The target was a nuclear transport factor 2 family protein from Nocardia.

Target sequence: MSEPERTRHLYADLQHFYAAQMRLLDDGFAEEWAATFEPDGSLVQSHRSSARKGRADIADGLRRTVERLRASGTVRRHWIGNITIENDSAAADVIHTRYYALIVESDGEQAPRVHLSADIRDQLVPDRHTWLVRERTITHDPVPTTTPGK

Starting minibinder sequence: SKIIEKILNADDDSDDPILYFIKKFIKKFLKDNPGLSGSGRAELKYYTSEYLKKYSPSLYKEFIKE

The two are predicted to dock like this:
């Protein structure tokens, strides 16, 4: 298989990995979603002072979010795209990716809306026939911090 | 029940940056204004409610329940 063909197959595999991972996240399967990270994996978010580390902490974050979303009757979907492989060396097993995320919310009473926008970077480690996230770094686009219109 | 109390009881270190911001804002406002009057509490409630209505209707809906 030529190098361009290998790259196309890798990209297709990554697309499927992310699609399945975001489905777990959106469906609220907190433990299963956290299991897509390494056992000691990190979830770093630009607004928080500390990372979530390890599957238990990562799962707890999603579990709390799911509880809030159910309480408000909110459906949330993570739409990702513009995925690039950022590696400059084929020698490393670790894959570095960058992509954009839009979090769309809907509650059946108002039109679906974009809740958050983010720039995401992952370190992915091969595991059997799939990947585990070693580290995810989420840079949320700034949220408003000023008084709503007067 | 009060929207401010519900927000303060939510996660301190939320994965949602809007909830994270508004909770930090309320905590700082109360710390900076000990002995807050009824009109001051009403102003805080108004700002908080208008912020959430605009930037996260889902959080607003959750916190006004009851």
């Amino acid at each position: 298989m030529s190098e361009p063909e290998r790259t196309r197959h890798l990209y297709a595999d990554l697309q499927h990995f992310y699609a399945a991972q975001m489905r777990l996240l959106d469906d609220g399967f907190a433990e299963e979603w956290a299991a897509t990270f390494e056992p000691d994996g990190s979830l770093v978010q630009s607004h928080r002072s500390s990372a979530r580390k390890g599957r238990a902490d990562i799962a707890d974050g999603l579990r709390r979010t799911v509880e809030r979303l159910r309480a408000s009757g909110t459906v949330r979907r993570h739409w990702i795209g513009n995925i690039t492989i950022e590696n400059d060396s084929a020698a490393a097993d670790v894959i570095h990716t960058r992509y954009y995320a839009l979090i769309v919310e809907s509650d059946g009473e108002q039109a679906p809306r974009v809740h958050l926008s983010a720039d995401i970077r992952d370190q992915l480690v091969p595991d059997r026939h799939t990947w585990l996230v070693r580290e995810r770094t989420i840079t949320h686009d700034p949220v408003p911090t000023t008084t709503p219109g007067k | 029940s009060k929207i401010i109390e519900k927000i303060l009881n939510a996660d301190d270190d939320s994965d949602d940056p809007i909830l994270y911001f508004i909770k930090k804002f309320i905590k700082k406002f109360l710390k900076d204004n000990p002995g807050l009057s009824g009109s001051g509490r009403a102003e805080l409630k108004y700002y908080t409610s208008e912020y959430l209505k605009k930037y996260s209707p889902s959080l607003y809906k959750e916190f006004i329940k009851e």

All structures and all gains or losses in binding were computed predictions, and none was checked by experiment.

Round 1 combined the binder swaps Glu5Gln, Phe21Tyr, Tyr47Trp and Glu62Tyr, and predicted binding was essentially unchanged. The new aromatic side chains each reached more of the target: Tyr21 added Val143, Trp47 added Pro148 and Lys150, and Tyr62 added Ala71. Position 5, in helix 1, made no lasting contact. Losses elsewhere, including the salt bridge from binder Asp15 to target Arg48, may have offset the gains. The starting design was retained.

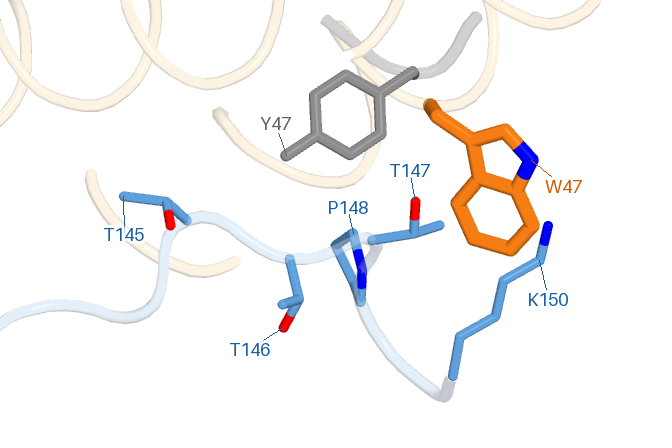
Tyr47Trp near target Thr147, Pro148 and Lys150, with the old side chain in gray, the new one in orange and target residues in blue. These views use one predicted model apiece and draw its polar contacts as dashes; the text counts only contacts that most of the models share.

In round 2, the binder loop swap Ser56His was predicted to weaken binding. Serine had only grazed target Arg113 and His115, whereas histidine lay against His115 and hydrogen-bonded to it. However, binder Pro17, Tyr20 and Phe21 lost their packing against target Val143, Arg48 and Thr145, respectively. The larger side chain may have gained its local contact by displacing helix 2, and it was dropped.

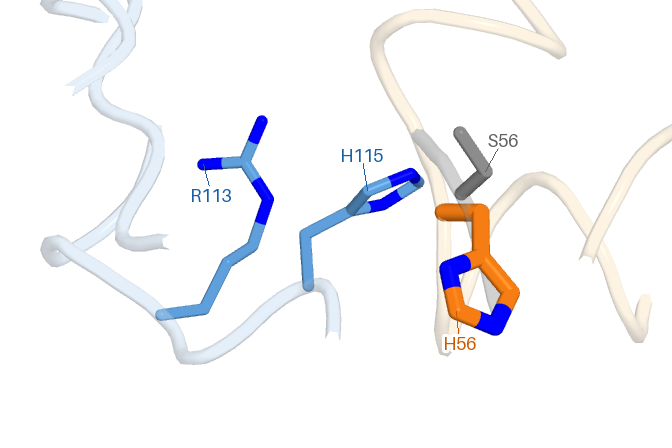
Ser56His beside target Arg113 and His115.

Round 3 introduced Ala10Glu in the loop before helix 2, and predicted binding improved. Alanine had no steady partner, but the longer, negatively charged glutamate formed a salt bridge with target Arg68. Binder Asp15 also gained a backbone hydrogen bond to target His47, although some nearby packing was lost. An extra carboxylate plausibly suited this arginine-rich part of the target. This became the best design so far.

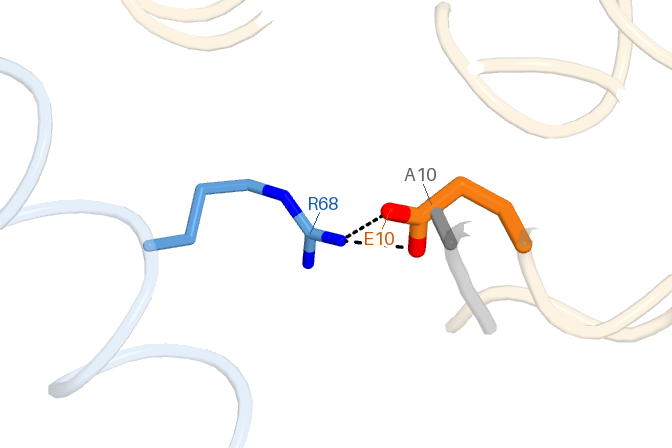
Ala10Glu beside target Arg68.

Round 4 added Tyr20Ala, Phe21Tyr, Tyr47Trp and Glu62Tyr, a set expected to enhance affinity. In helix 2, Ala20 gave up most of the old ring's contact with target His47, while Tyr21 covered target Val143 as well as Thr145. In helix 3, Trp47 rested on target Pro148 instead of Thr147. In helix 4, Tyr62 surrendered a salt bridge to target Arg68 but lay against both that residue and Ala71.

Three of these swaps had appeared in round 1 without benefit. Removing the ring at position 20 may have mattered, but Glu10 was now present and Glu5Gln absent, so no single cause was isolated. All four swaps were carried forward.

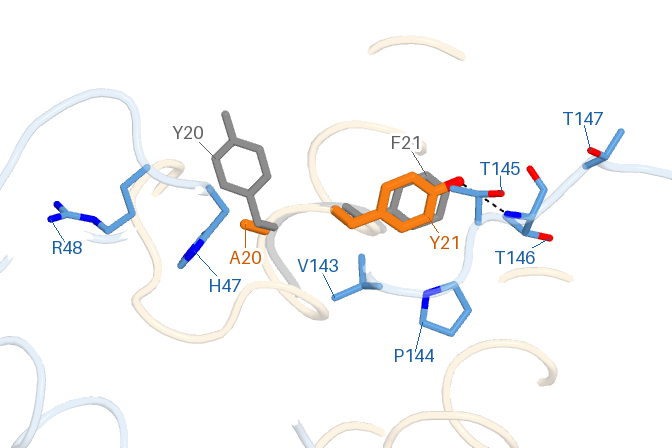
Phe21Tyr and Tyr20Ala with target His47, Arg48 and the stretch from Val143 to Thr147.

Round 5 paired Asp13Ser with Tyr55Trp, and predicted binding was weaker than for the best design so far. In the acidic loop, Ser13 kept the backbone hydrogen bond to target Arg48 and added another to Arg52. In helix 3, Trp55 stayed on target Pro144 and gained a backbone hydrogen bond to Arg113. These contacts did not explain the decline, though removing a negative charge near arginines may have contributed. Neither swap was kept.

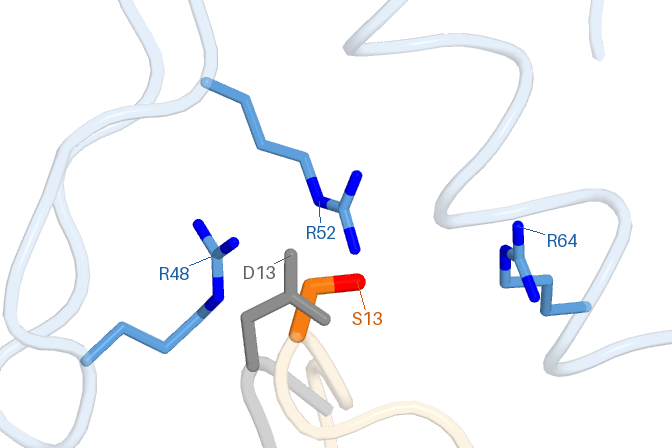
Asp13Ser among target Arg48, Arg52 and Arg64.

Phe25Tyr, tested alone in round 6, left predicted binding about the same. The helix 2 phenylalanine had leaned on target Pro148, whereas tyrosine found no stable contact, suggesting that this packing contributed little. Phe25 stayed.

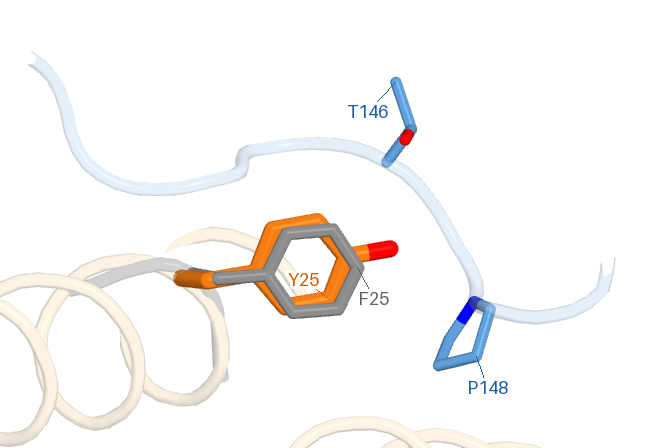
Phe25Tyr near target Thr146 and Pro148.

In round 7, the combination of Phe29Tyr and Tyr46Lys was computed to be favorable. Position 29, in helix 2, touched target Pro148 with either ring, and position 46, in helix 3, had no steady target contact before or after. The contacts at these sites therefore offered no explanation, and neither swap could be credited alone. Both entered the best design so far.

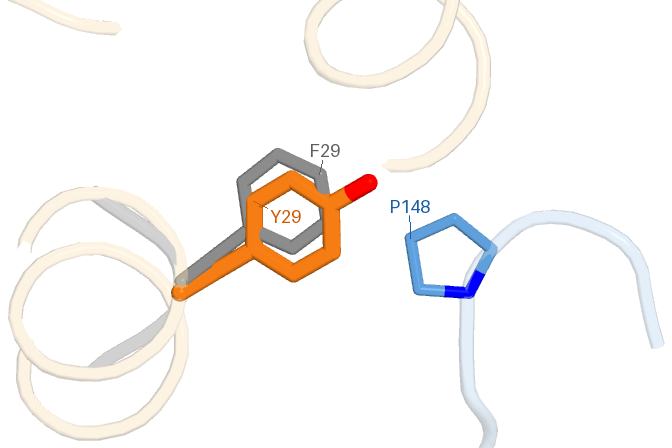
Phe29Tyr beside target Pro148.

Round 8 brought together Glu10Ile, Asp16Asn, Tyr21Leu and Ser58Asn, and predicted binding was greatly reduced. Binder Ile10 still touched target Arg68 but could not replace glutamate's salt bridges to Arg64 and Arg68. Binder Asn16, similar to aspartate in shape but uncharged, lost the salt bridge to target Arg76 and the hydrogen bond to His115. Leu21 retained target Thr145 but lost Val143 and the hydrogen bond to the Thr146 backbone. In helix 4, Asn58 preserved serine's contacts with target Thr74 and Glu105. The lost charge pairs were a likely cause, although the smaller side chain at position 21 could have shared the blame. The set was discarded.

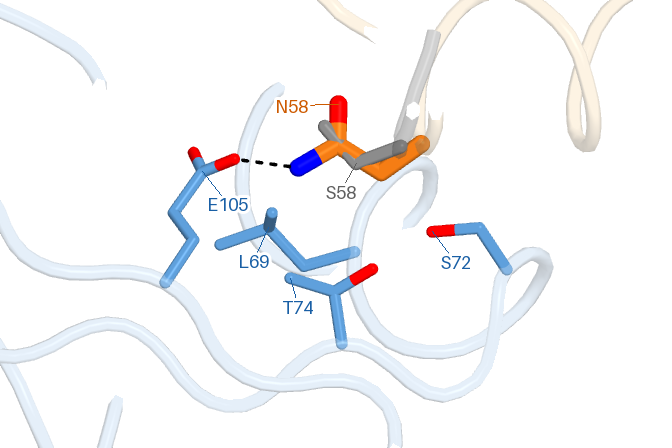
Ser58Asn among target Leu69, Ser72, Thr74 and Glu105.

With Asp13Asn, Ser14Asp, Phe25Tyr and Tyr29Trp in round 9, predicted binding was largely unchanged. Binder Asn13 lost the salt bridge to target Arg48, while its neighbor Asp14 formed one with target Arg68. The loop thus kept its net charge, and one pairing may have compensated for the other. Neither Tyr25 nor Trp29 held a steady target contact, again suggesting that packing from this part of helix 2 was dispensable. The round 7 design remained in place.

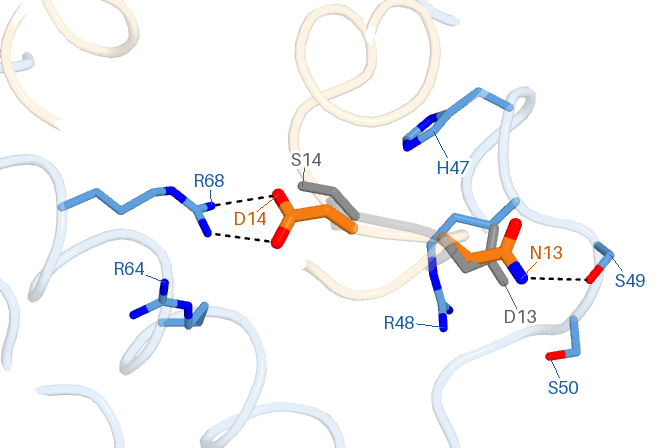
Asp13Asn and Ser14Asp with target His47 to Ser50, Arg64 and Arg68.

The swaps of round 10, Asp15Glu and Tyr62Gln, were predicted to weaken binding sharply. Binder Glu15 kept the salt bridges to target Arg48 and Arg52, but lost the backbone hydrogen bond to Gln45 and the packing against Gln45 and Arg52, touching Gly61 instead. Binder Gln62 hydrogen-bonded to target Arg68 but no longer reached Ala71, and helix 2 lost contacts too. Because the pair left charge unchanged, fit probably mattered: the extra methylene at position 15, the missing ring at 62, or both. The pair was rejected.

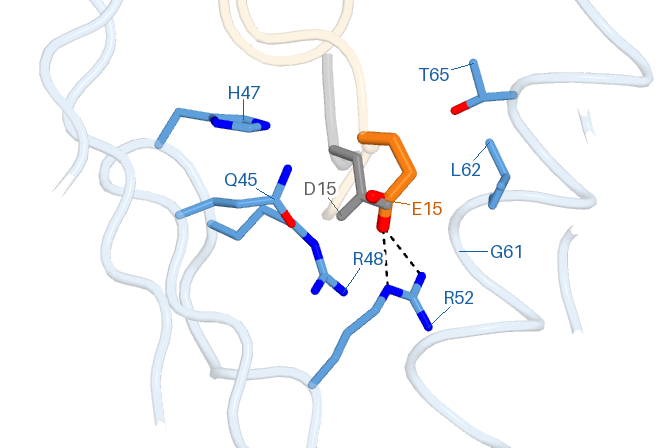
Asp15Glu among target Gln45, His47, Arg48, Arg52 and Gly61.

Round 11 placed Gly38Pro and Gly40Glu in helix 3, with no appreciable change in predicted binding. Neither position engaged the target before or after. Replacing glycine restricts a backbone's freedom, but that brought no evident advantage here, and both glycines were retained.

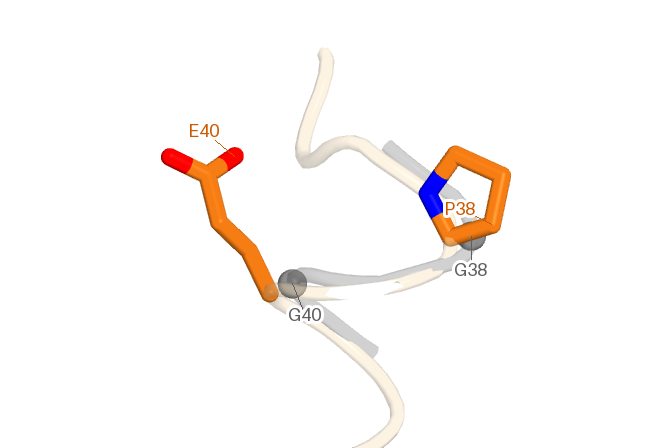
Gly38Pro and Gly40Glu, with no target residue near enough to be shown.

Round 12 tried Ile22Leu, Lys23Ile, Phe25Val and Asp32Glu, all in helix 2, and predicted affinity stayed about level. Only position 25 had steady target contacts, and the smaller valine kept target Pro148 while letting go of Thr147. A ring there appeared unnecessary. None of the swaps was adopted.

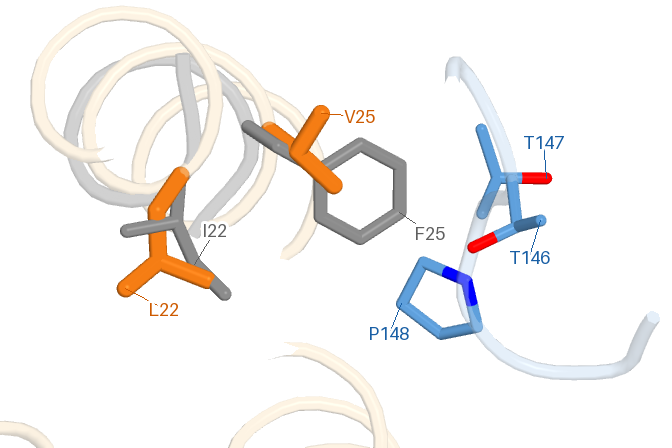
Phe25Val and Ile22Leu with target Thr146, Thr147 and Pro148.

In round 13, Pro17Gly and Tyr21Thr were together computed to be strongly unfavorable. At the start of helix 2, proline had nestled against target His47, Leu116, His140 and Val143, a patch that glycine scarcely reached. Binder Thr21 still met target Val143 but lost Thr145 and the hydrogen bond to the Thr146 backbone. Removing both rings probably left this surface poorly covered, and glycine may also have loosened the helix. Both swaps were dropped.

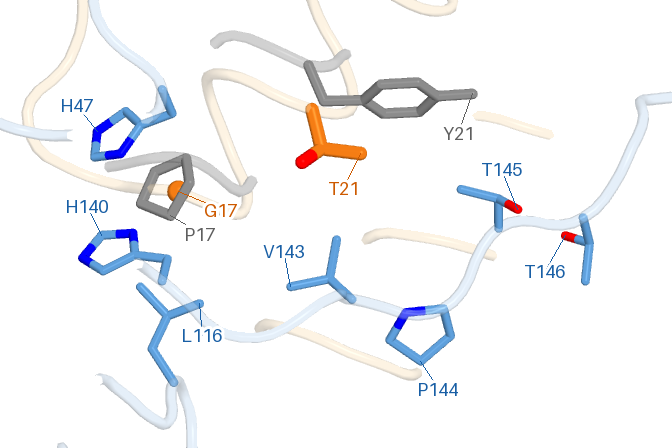
Pro17Gly and Tyr21Thr with target His47, Leu116, His140 and Val143 to Thr146.

After Tyr21Trp and Phe25Glu in round 14, predicted binding was comparable to that of the best design so far. Binder Trp21 lost target Val143 but preserved the Thr145 packing and the hydrogen bond to the Thr146 backbone. Binder Glu25 touched only target Thr147. A large aromatic residue seemed to serve position 21 better than leucine or threonine, though each had been tested alongside other swaps. The pair was not taken forward.

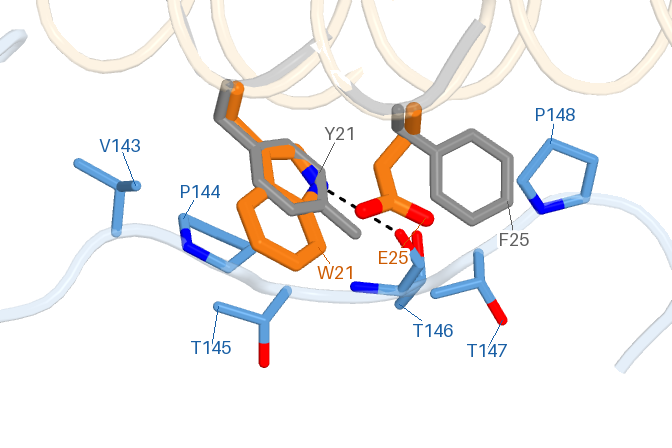
Tyr21Trp and Phe25Glu along target Val143 to Pro148.

Round 15 combined Asp13Glu, Ile18Val, Phe25His and Lys54Tyr, and made little difference to predicted binding. Binder Glu13 kept its hydrogen bonds to target Arg48 and Ser49 but lacked the salt bridge. In helix 2, the shorter Val18 lost target Leu116 while holding His115 and Val143, and His25 disengaged. In helix 3, Tyr54 kept the backbone hydrogen bond to target Arg113 and added packing against Pro148, perhaps balancing those losses. The best design so far was unaltered.

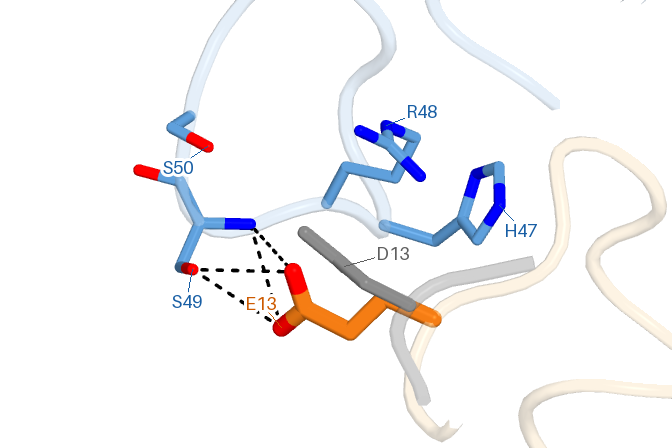
Asp13Glu beside target His47, Arg48, Ser49 and Ser50.

Asp15Tyr, Asp16Gly, Phe25Tyr and Tyr62Asp, made in round 16, were expected to reduce affinity severely. Binder Tyr15 lay against target Arg68, abandoning aspartate's network with Gln45, His47, Arg48 and Arg52. Gly16 lost the links to target Arg76 and His115, and binder Asp13 lost hydrogen bonds as well. Asp62 kept target Arg68 but not Ala71, and Tyr25 made no lasting contact. Since Phe25Tyr alone had been tolerated in round 6, disruption of the acidic loop was the likeliest cause, with a possible contribution from position 62. The set was rejected.

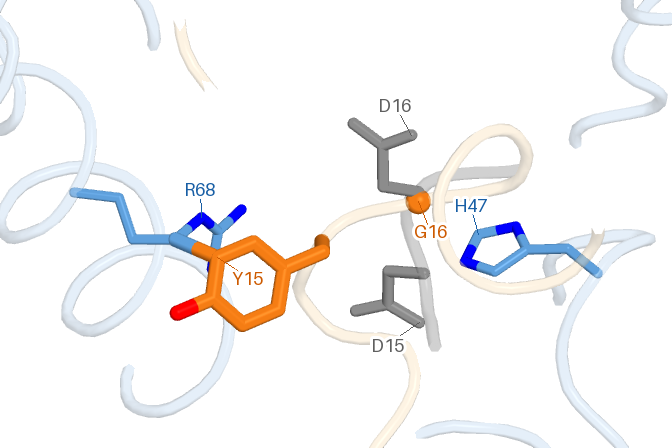
Asp15Tyr and Asp16Gly near target His47 and Arg68, with the old binder overlaid on the new pose.

Round 17 reversed an earlier swap with Trp47Tyr, and predicted binding was effectively the same. Tryptophan had hydrogen-bonded to target Thr146 and lain along Thr146 to Pro148. Tyrosine instead rested on target Pro148 and Gly149 and hydrogen-bonded to the Gly149 backbone. This target loop apparently accommodated either ring, and Trp47 was kept.

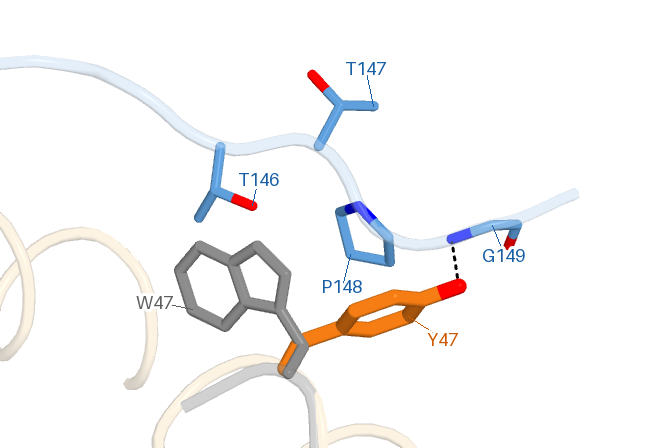
Trp47Tyr beside target Thr146, Thr147, Pro148 and Gly149.

The best design overall was the one reached in round 7: SKIIEKILNEDDDSDDPILAYIKKFIKKYLKDNPGLSGSGRAELKKWTSEYLKKYSPSLYKYFIKE

It carried Ala10Glu, Tyr20Ala, Phe21Tyr, Phe29Tyr, Tyr46Lys, Tyr47Trp and Glu62Tyr. Its predicted binding was much stronger than that of the starting design, and its interface was modelled with confidence.

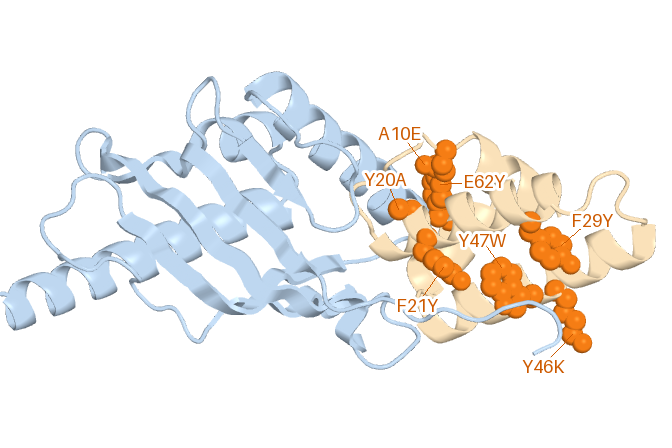
The final complex, with the target in pale blue, the binder in pale orange and side chains that differ from the start as orange spheres.

Against this target, the predictions favored an acidic binder loop facing the arginines: Glu10 for target Arg64 and Arg68, Asp15 for Arg48 and Arg52, and Asp16 for Arg76 and nearby His115. They also favored rings at three binder sites: Pro17 against the target patch around Leu116 and Val143, a large aromatic residue able to donate a hydrogen bond at position 21 beside target Thr145 and Thr146, and tyrosine at position 62 over target Arg68 and Ala71. Of these preferences, only Glu10 was isolated by a single swap.

Binder position 25 tolerated varied side chains, and position 47 accepted tyrosine or tryptophan. The changes to avoid, judging mostly from combined swaps, were stripping negative charge from the loop, lengthening Asp15, shrinking the side chains at positions 17, 21 and 62, and replacing the small Ser56 with histidine.